The target is the bacterial FAD assembly factor SdhE: MTGTTRSSAGLDARRRRILYRSWHRGTREMDLLMGRFADKLIADMSDEDVADFEQLIEVEDPDLFGWLASGIPAPEYDTPIFHRFRQFQMSGEGVPDL

Starting antibody Fv, with heavy (HC) and light (LC) chains each numbered sequentially: VH: EVQLQESGPSLVKPSQTLSLTCSVTGDSVTSQFWSWIRKFPGNKLEYMGYILFGGLTYYHPSLKSRISITRDTSKNQYYLQLNSVTTEDTATYYCASANGDVWGAGTTVTVSS VL: DIVLTQSPATLSVTPGDSVSLSCRASQSVRKYLHWYQQKSHESPRLLIKYTPEKLSGIPSRFSGSGSGTDFTLSINSVETEDFGMYFCQQSRGFMYTFGGGTKLEIK

This is the structural model for those sequences.
């Protein structure tokens, strides 16, 4: 249906891998949620945010989805990048009609 | 503190559209995932679908051709539309947060001539 | 879709008895299995979220166990307020499903 809307040109290898994984989670719905966030933010993340985001994209979809709904992630994922991810979803930015 | 209340008709004729409203107080309709769940006679529950922050929806595949879940941020409400109902759609309908923490009291809808 | 099969359909007990309610999934749901209680004329109440995690305020006599495809809700020393319906629900996939329920009733 959709995929990344940004060029990976200019991204280092780590950020390219994260961008790829964000769009290839295995479900259309989570690909859209995570992939659009990565499209928007990956180039501008600090190294610390990238590390936190890299950890976040490895979370199983049911856990991540539940944390989005509640706003309460497991402690090791309670990071600024998680909360920005949630805010991005709450704002409707980058989420098309399906 | 969050409260949900269903409203809508208690009787709908076959082939018509069932329309229900969930009024949300104590939270914004855009700040959580919101669902519709129904309980059939015989005490069987069906998760009908839910709507995410940005308006994405997920529906039970058996309902996908006739269900619509929408919201109105200015009224702080979300809605269920179920088209082409039959007597098999007779149930108690609940609005709820998708994580199951908050439920409305439910509204019973009978589909009958 | 993921089918959850609950057994028994009805369980008749005397207050003070200890019981186990079964939920079996048609495929692995890992830990993403939840338990609800629904008493007559009430809305469902979440007891256990992500087996075995019990919600705050749920009596200590309730516990959940299991992983993958086989799950159990245990109630030690059933009290009169515990009678009603019990449902399992999975959230492994985005299409959430409920089990058929177990009715816990007084003998």
């Amino acid at each position: 249906m959709t995929g990344t809307t940004r060029s990976s040109a200019g991204l280092d290898a780590r950020r390219r891998r994260i961008l790829y994984r964000s769009w290839h989670r295995g479900t259309r719905e989570m690909d859209l949620l995570m992939g659009r966030f990565a499209d928007k933010l990956i180039a501008d993340m600090s190294d610390e945010d990238v590390a936190d985001f890299e950890q976040l994209i490895e979370v199983e979809d049911p856990d991540l989805f539940g944390w989005l709904a509640s706003g309460i992630p497991a402690p090791e994922y309670d990071t600024p990048i998680f909360h920005r991810f949630r805010q991005f979803q709450m704002s409707g930015e980058g989420v098309p009609d399906l | 503190e969050v409260q949900l209340q269903e409203s809508g008709p208690s009787l709908v004729k076959p082939s018509q559209t069932l329309s229900l409203t969930c009024s949300v107080t104590g939270d914004s309709v855009t700040s959580q995932f919101w669902s519709w769940i129904r309980k059939f006679p015989g005490n069987k529950l069906e998760y009908m679908g839910y709507i995410l922050f940005g308006g994405l929806t997920y529906y039970h595949p058996s309902l996908k051709s006739r269900i619509s879940i929408t919201r109105d941020t200015s009224k702080n409400q979300y809605y269920l539309q179920l088209n082409s109902v039959t007597t098999e759609d007779t149930a108690t309908y609940y609005c709820a947060s998708a994580n199951g923490d908050v439920w409305g009291a439910g509204t019973t809808v009978t589909v009958s001539s | 879709d993921i089918v959850l099969t609950q057994s028994p359909a009805t369980l008749s007990v005397t207050p003070g008895d200890s019981v186990s309610l079964s939920c079996r999934a048609s495929q692995s749901v890992r830990k993403y299995l939840h338990w609800y209680q629904q008493k007559s004329h009430e809305s469902p109440r979440l007891l256990i979220k992500y087996t075995p995690e019990k919600l705050s305020g749920i009596p200590s006599r309730f516990s959940g166990s299991g992983s993958g495809t086989d799950f159990t809700l245990s109630i030690n020393s059933v009290e009169t307020e515990d009678f009603g319906m019990y449902f399992c629900q999975q959230s492994r996939g985005f299409m959430y499903t409920f089990g058929g329920g177990t009715k816990l009733e007084i003998k």

All structures and binding outcomes here are computed, not measured.

Carrying HC Y50R/L52F/F53Q and LC F94R, the binder is predicted to attach about as firmly as the starting design, which stays the parent. HC Phe52 keeps the leucine's contacts, while HC Gln53 trades packing against target Leu68 and Arg86 for hydrogen bonds to Gln89 and the Ala69 backbone. Both arginines give up aromatic packing against target Phe65, so gains and losses may cancel.

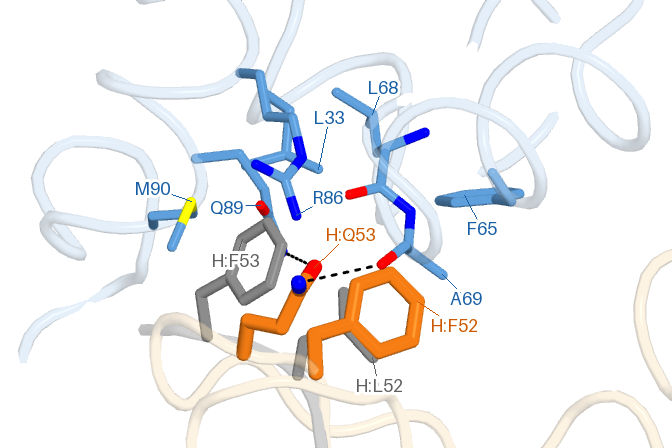
HC F53Q/L52F near target Leu33, Phe65, Ala69 and Gln89, with old side chains gray, new ones orange and target residues blue. Only one of the repeated predictions is pictured each time, with dashes for its possible hydrogen bonds; the text goes by what most predictions agree on, which may be fewer bonds.

Once HC T30L and LC F94M are in the sequence, predicted affinity is essentially unchanged, and the parent stays. LC Met94 covers target Thr27, Glu29, Met30 and Phe65 as the phenylalanine does, suggesting that a ring is optional here. HC position 30 loses only a glancing contact with target Met90.

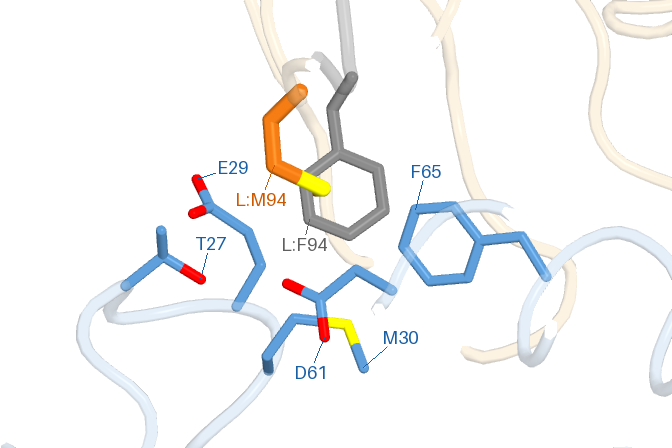
LC F94M beside target Thr27, Glu29, Met30 and Phe65.

With HC S31P/G54D and LC R30P/S91R, modelled association is strongly disfavored relative to the parent. The variant cannot be placed reliably, so its contacts are unknown. Removing LC Arg30 forfeits a salt bridge to target Glu60, and the prolines could distort their loops, but no single swap can be blamed.

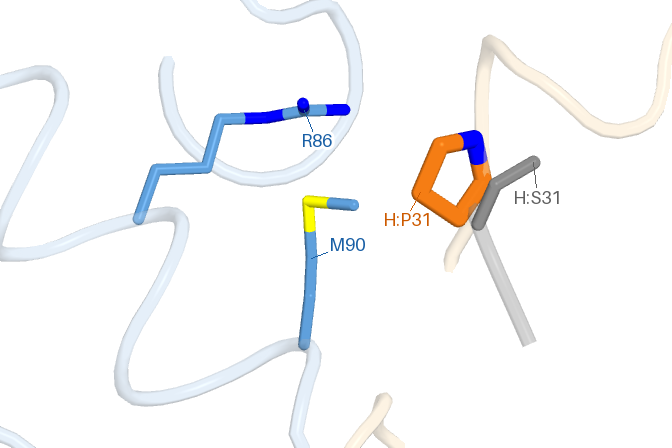
HC S31P near target Arg86 and Met90.

For HC L52I with LC Y50K, computed binding is steady, and neither swap is kept. LC Lys50 in CDR-L2 makes a salt bridge to target Asp63, whereas the tyrosine only grazes Pro62 and Gly66. HC Ile52 holds target Phe65 but loses Leu33, possibly offsetting that gain.

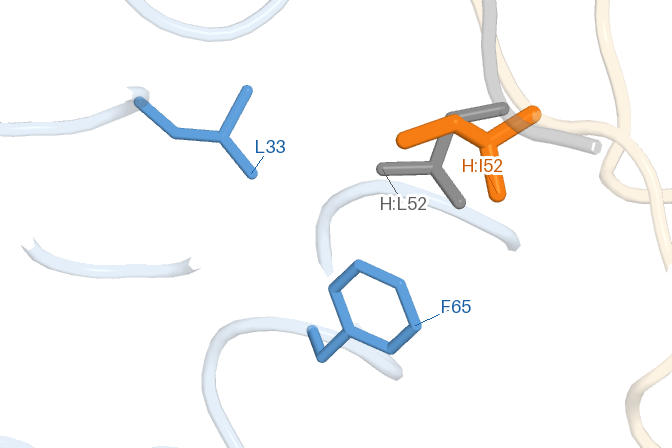
HC L52I beside target Leu33 and Phe65.

The variant with HC G55D and LC Y96R is predicted to bind better and becomes the parent. In CDR-L3, LC Arg96 lies against target Phe65, which the tyrosine hardly reaches; arginine's flat, charged tip can suit an aromatic ring. HC position 55 has no stable contact before or after. HC Ala98 also gains target Phe65, HC Leu56 takes over target Leu33 from HC Leu52, and LC Tyr32 loses its hydrogen bond to target Glu60. Either swap could be responsible.

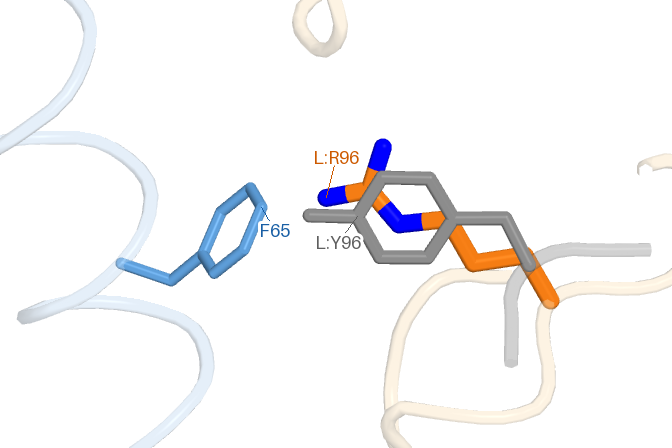
LC Y96R beside target Phe65.

Taken together, HC F33E/F53R appear to disfavor binding heavily in the prediction, and no trustworthy complex emerges. In the parent, HC Phe33 in CDR-H1 covers target Phe65, Leu68 and Ala69, while HC Phe53 in CDR-H2 meets target Leu68, Arg86, Gln89 and Met90. Burying two charges on this largely nonpolar surface is probably costly.

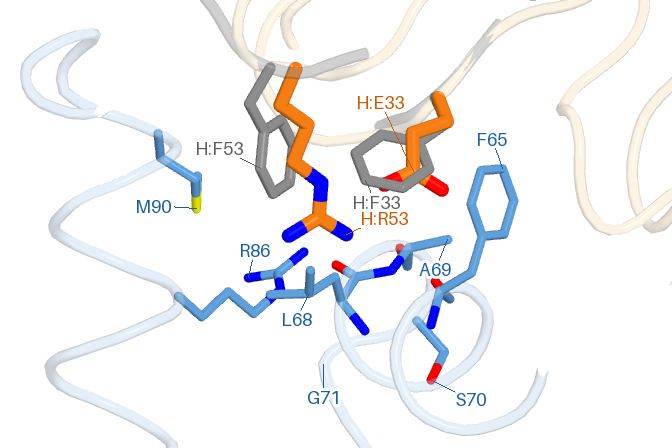
HC F33E/F53R laid onto the parent's pose, near target Phe65, Leu68, Ala69, Arg86 and Met90.

Carrying HC F33Y/Y50R, the binder is expected to attach less firmly. It sits differently, with HC Tyr33 touching target Ala69 and hydrogen bonding to Gln89, and HC Arg50 forming a salt bridge with target Glu29. Both positions lose target Phe65, and the new polar contacts apparently do not compensate.

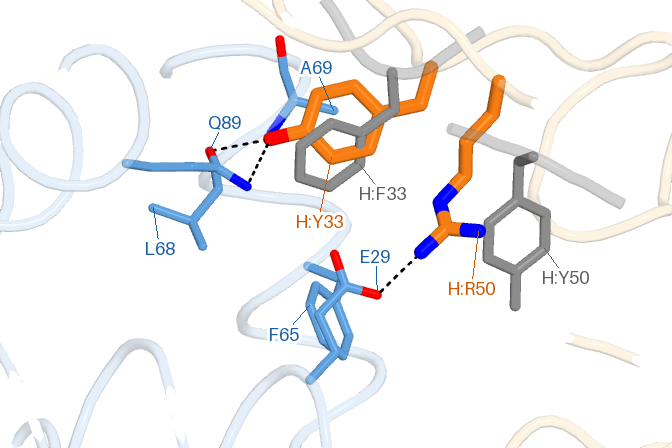
HC F33Y/Y50R with target Glu29, Phe65, Ala69 and Gln89.

Once HC F53N and LC F94L are in, predicted affinity is higher, and both carry forward. HC Asn53 only skims the target, but HC Phe33 gains target Met90 and HC Asp55 gains target Val95. LC Leu94 keeps target Glu29 and Met30, exchanging Phe65 for Thr27. Smaller side chains may let their neighbors settle closer, though the two effects cannot be separated.

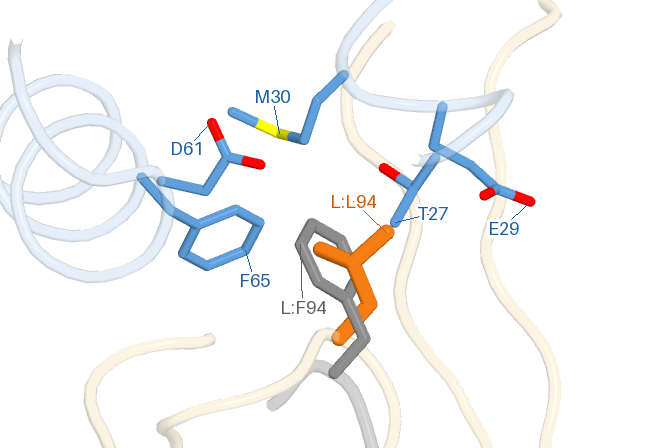
LC F94L beside target Thr27, Glu29, Met30 and Phe65.

For the binder carrying HC F33W/L56I, modelled association is strongly disfavored, with no dependable placement. The parent's HC Phe33 covers target Phe65, Leu68, Ala69 and Met90, and its HC Leu56 rests on target Glu29, Leu32 and Leu33. A larger ring or altered branching might disrupt that fit.

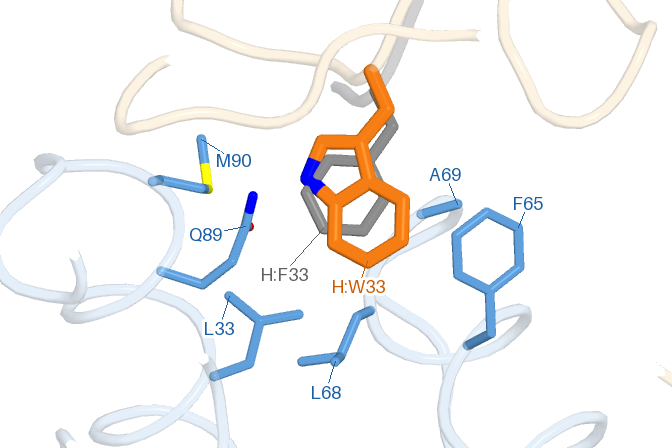
HC F33W near target Leu33, Phe65, Leu68, Ala69 and Met90.

For HC F33W alone, computed binding is much lower, so the parent stays. The tryptophan retains target Phe65, Leu68 and Met90 but exchanges Ala69 for Gln89, and the HC Ser31 backbone loses its hydrogen bond to target Arg86. In this background, the bulkier ring may push CDR-H1 out of place.

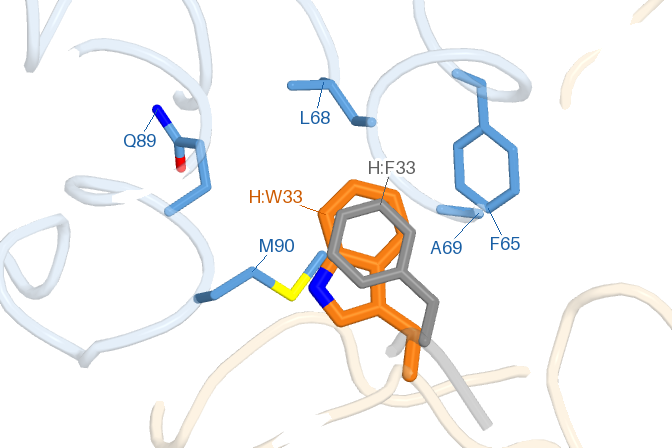
HC F33W with target Phe65, Leu68, Ala69, Gln89 and Met90.

The variant with HC S31N/F33W/A98V and LC M95L is predicted to be better able to bind, and becomes the parent. Here HC Trp33 keeps all the phenylalanine's partners and adds target Leu33, while HC Asn31 preserves the backbone hydrogen bond to target Arg86. HC Val98 stays on target Phe65, and LC Leu94 joins it; HC Asp55 loses target Val95. LC position 95 has no lasting contact either way. The accompanying swaps seem to accommodate the tryptophan, but which of them matters is unresolved.

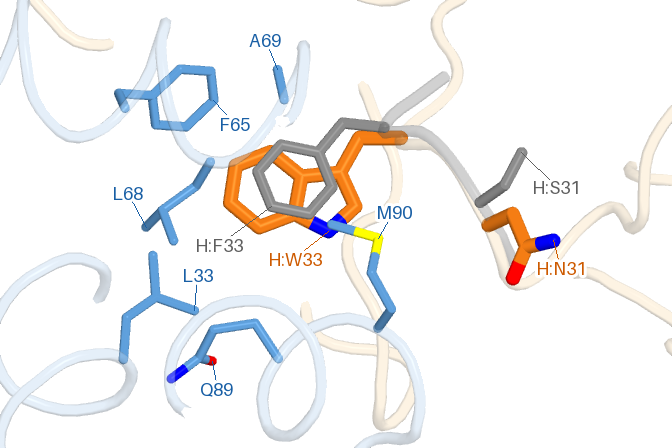
HC S31N/F33W with target Leu33, Phe65, Leu68, Ala69 and Met90.

Taken on its own, HC N99H appears to disfavor binding in the model. The CDR-H3 asparagine hydrogen bonds to the backbone of target Gly66, whereas histidine rests against Ser70 instead. That packing is probably a poor substitute for a well-aligned amide.

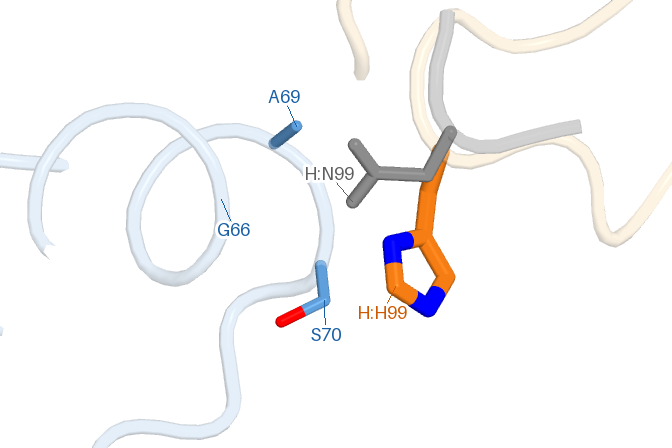
HC N99H near target Gly66, Ala69 and Ser70.

Carrying HC Y58T and LC R96G, the binder is expected to attach about as firmly, leaving the parent in place. HC Thr58 keeps the packing against target Glu29, and both it and HC Tyr50 now hydrogen bond to that residue. CDR-H2 also gains hydrogen bonds to target Arg28 and Met90. These may balance losses such as target Phe65, which LC Gly96 cannot reach.

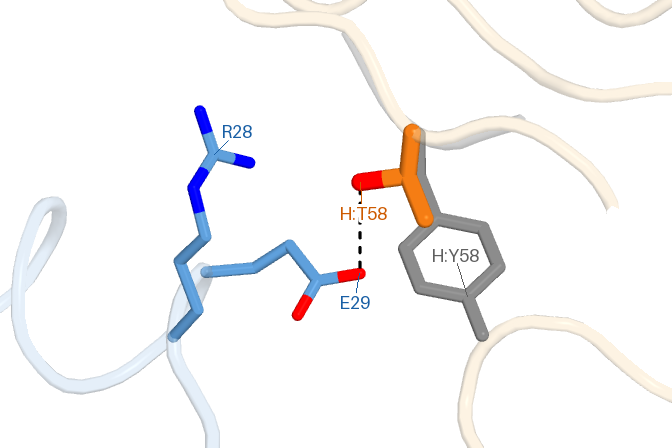
HC Y58T beside target Arg28 and Glu29.

With only HC Y58T in the sequence, predicted affinity is about unchanged, and the tyrosine stays. A hydrogen bond to target Glu29 replaces packing against it, apparently an even trade. Since the outcome is similar with or without LC R96G, LC Arg96 seems dispensable, at least alongside HC Thr58.

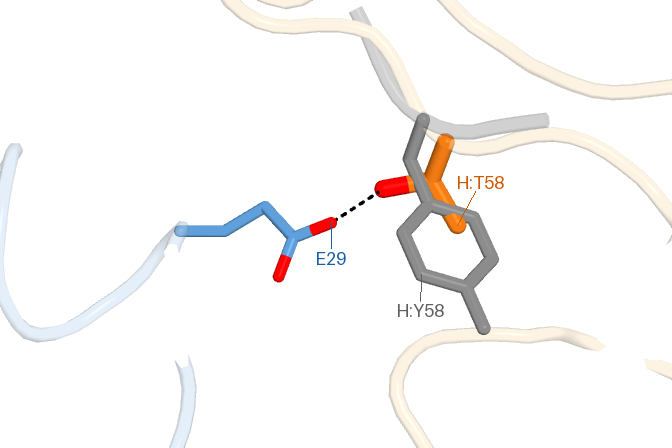
HC Y58T beside target Glu29.

For the binder carrying HC T57R, modelled association is favored over the parent, and the swap is kept. Both side chains merely brush target Glu29. Nearby, HC Asp55 regains target Val95 and HC Asn53 loses target Gly92, but these contacts do not really explain the gain.

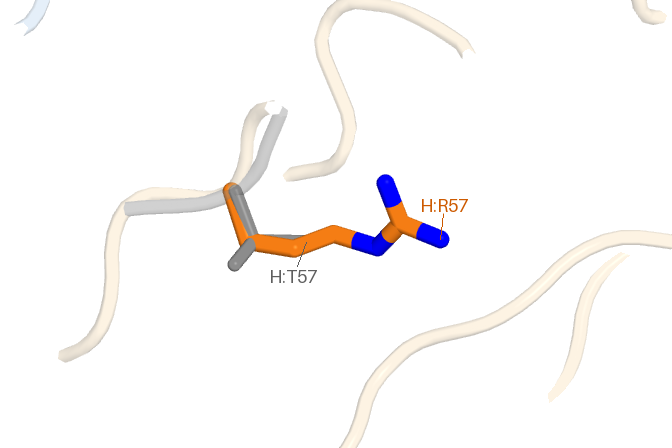
HC T57R, with no target residue close enough to be drawn.

That variant is the best overall and is predicted to bind far better than the start. It carries HC S31N/F33W/F53N/G55D/T57R/A98V and LC F94L/M95L/Y96R: VH: EVQLQESGPSLVKPSQTLSLTCSVTGDSVTNQWWSWIRKFPGNKLEYMGYILNGDLRYYHPSLKSRISITRDTSKNQYYLQLNSVTTEDTATYYCASVNGDVWGAGTTVTVSS VL: DIVLTQSPATLSVTPGDSVSLSCRASQSVRKYLHWYQQKSHESPRLLIKYTPEKLSGIPSRFSGSGSGTDFTLSINSVETEDFGMYFCQQSRGLLRTFGGGTKLEIK

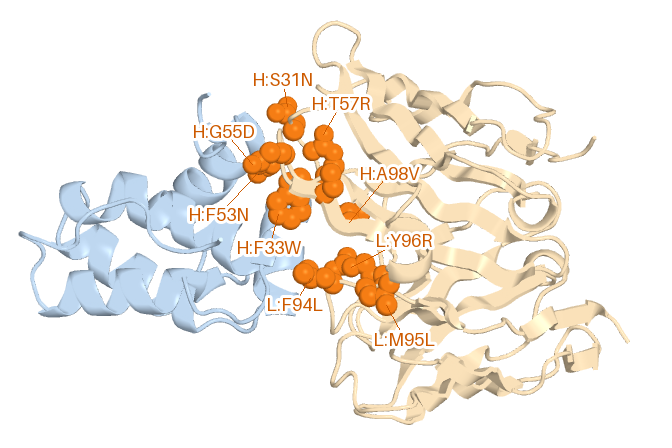
The whole final complex, target pale blue and binder pale orange, with side chains that differ from the start as orange spheres.

The predictions favor a binder that surrounds target Phe65, here with HC Trp33, Tyr50, Leu52 and Val98 plus LC Leu94 and Arg96. HC position 33 wants a hydrophobic ring that also covers target Leu68 and Ala69: phenylalanine, or tryptophan with suitable accompanying swaps. HC Leu56 extends the nonpolar contact to target Leu32 and Leu33. A medium hydrophobic side chain suffices at LC position 94, and HC position 53 can be small and polar.

Around that core, the favored design has hydrogen bonds from HC Asn99 to the target Gly66 backbone and from the HC Asn31 backbone to target Arg86. LC Lys31 and Tyr32 engage target Asp63, HC Asp55 ends up in a salt bridge with target Arg36, and arginine is preferred to threonine at HC position 57. The predictions argue against charging HC positions 33 and 53 together, putting histidine at HC position 99 and, more tentatively, adding prolines to CDR-H1 and CDR-L1. Extra polar contacts tend to bring no predicted benefit when they come at the cost of packing around target Phe65.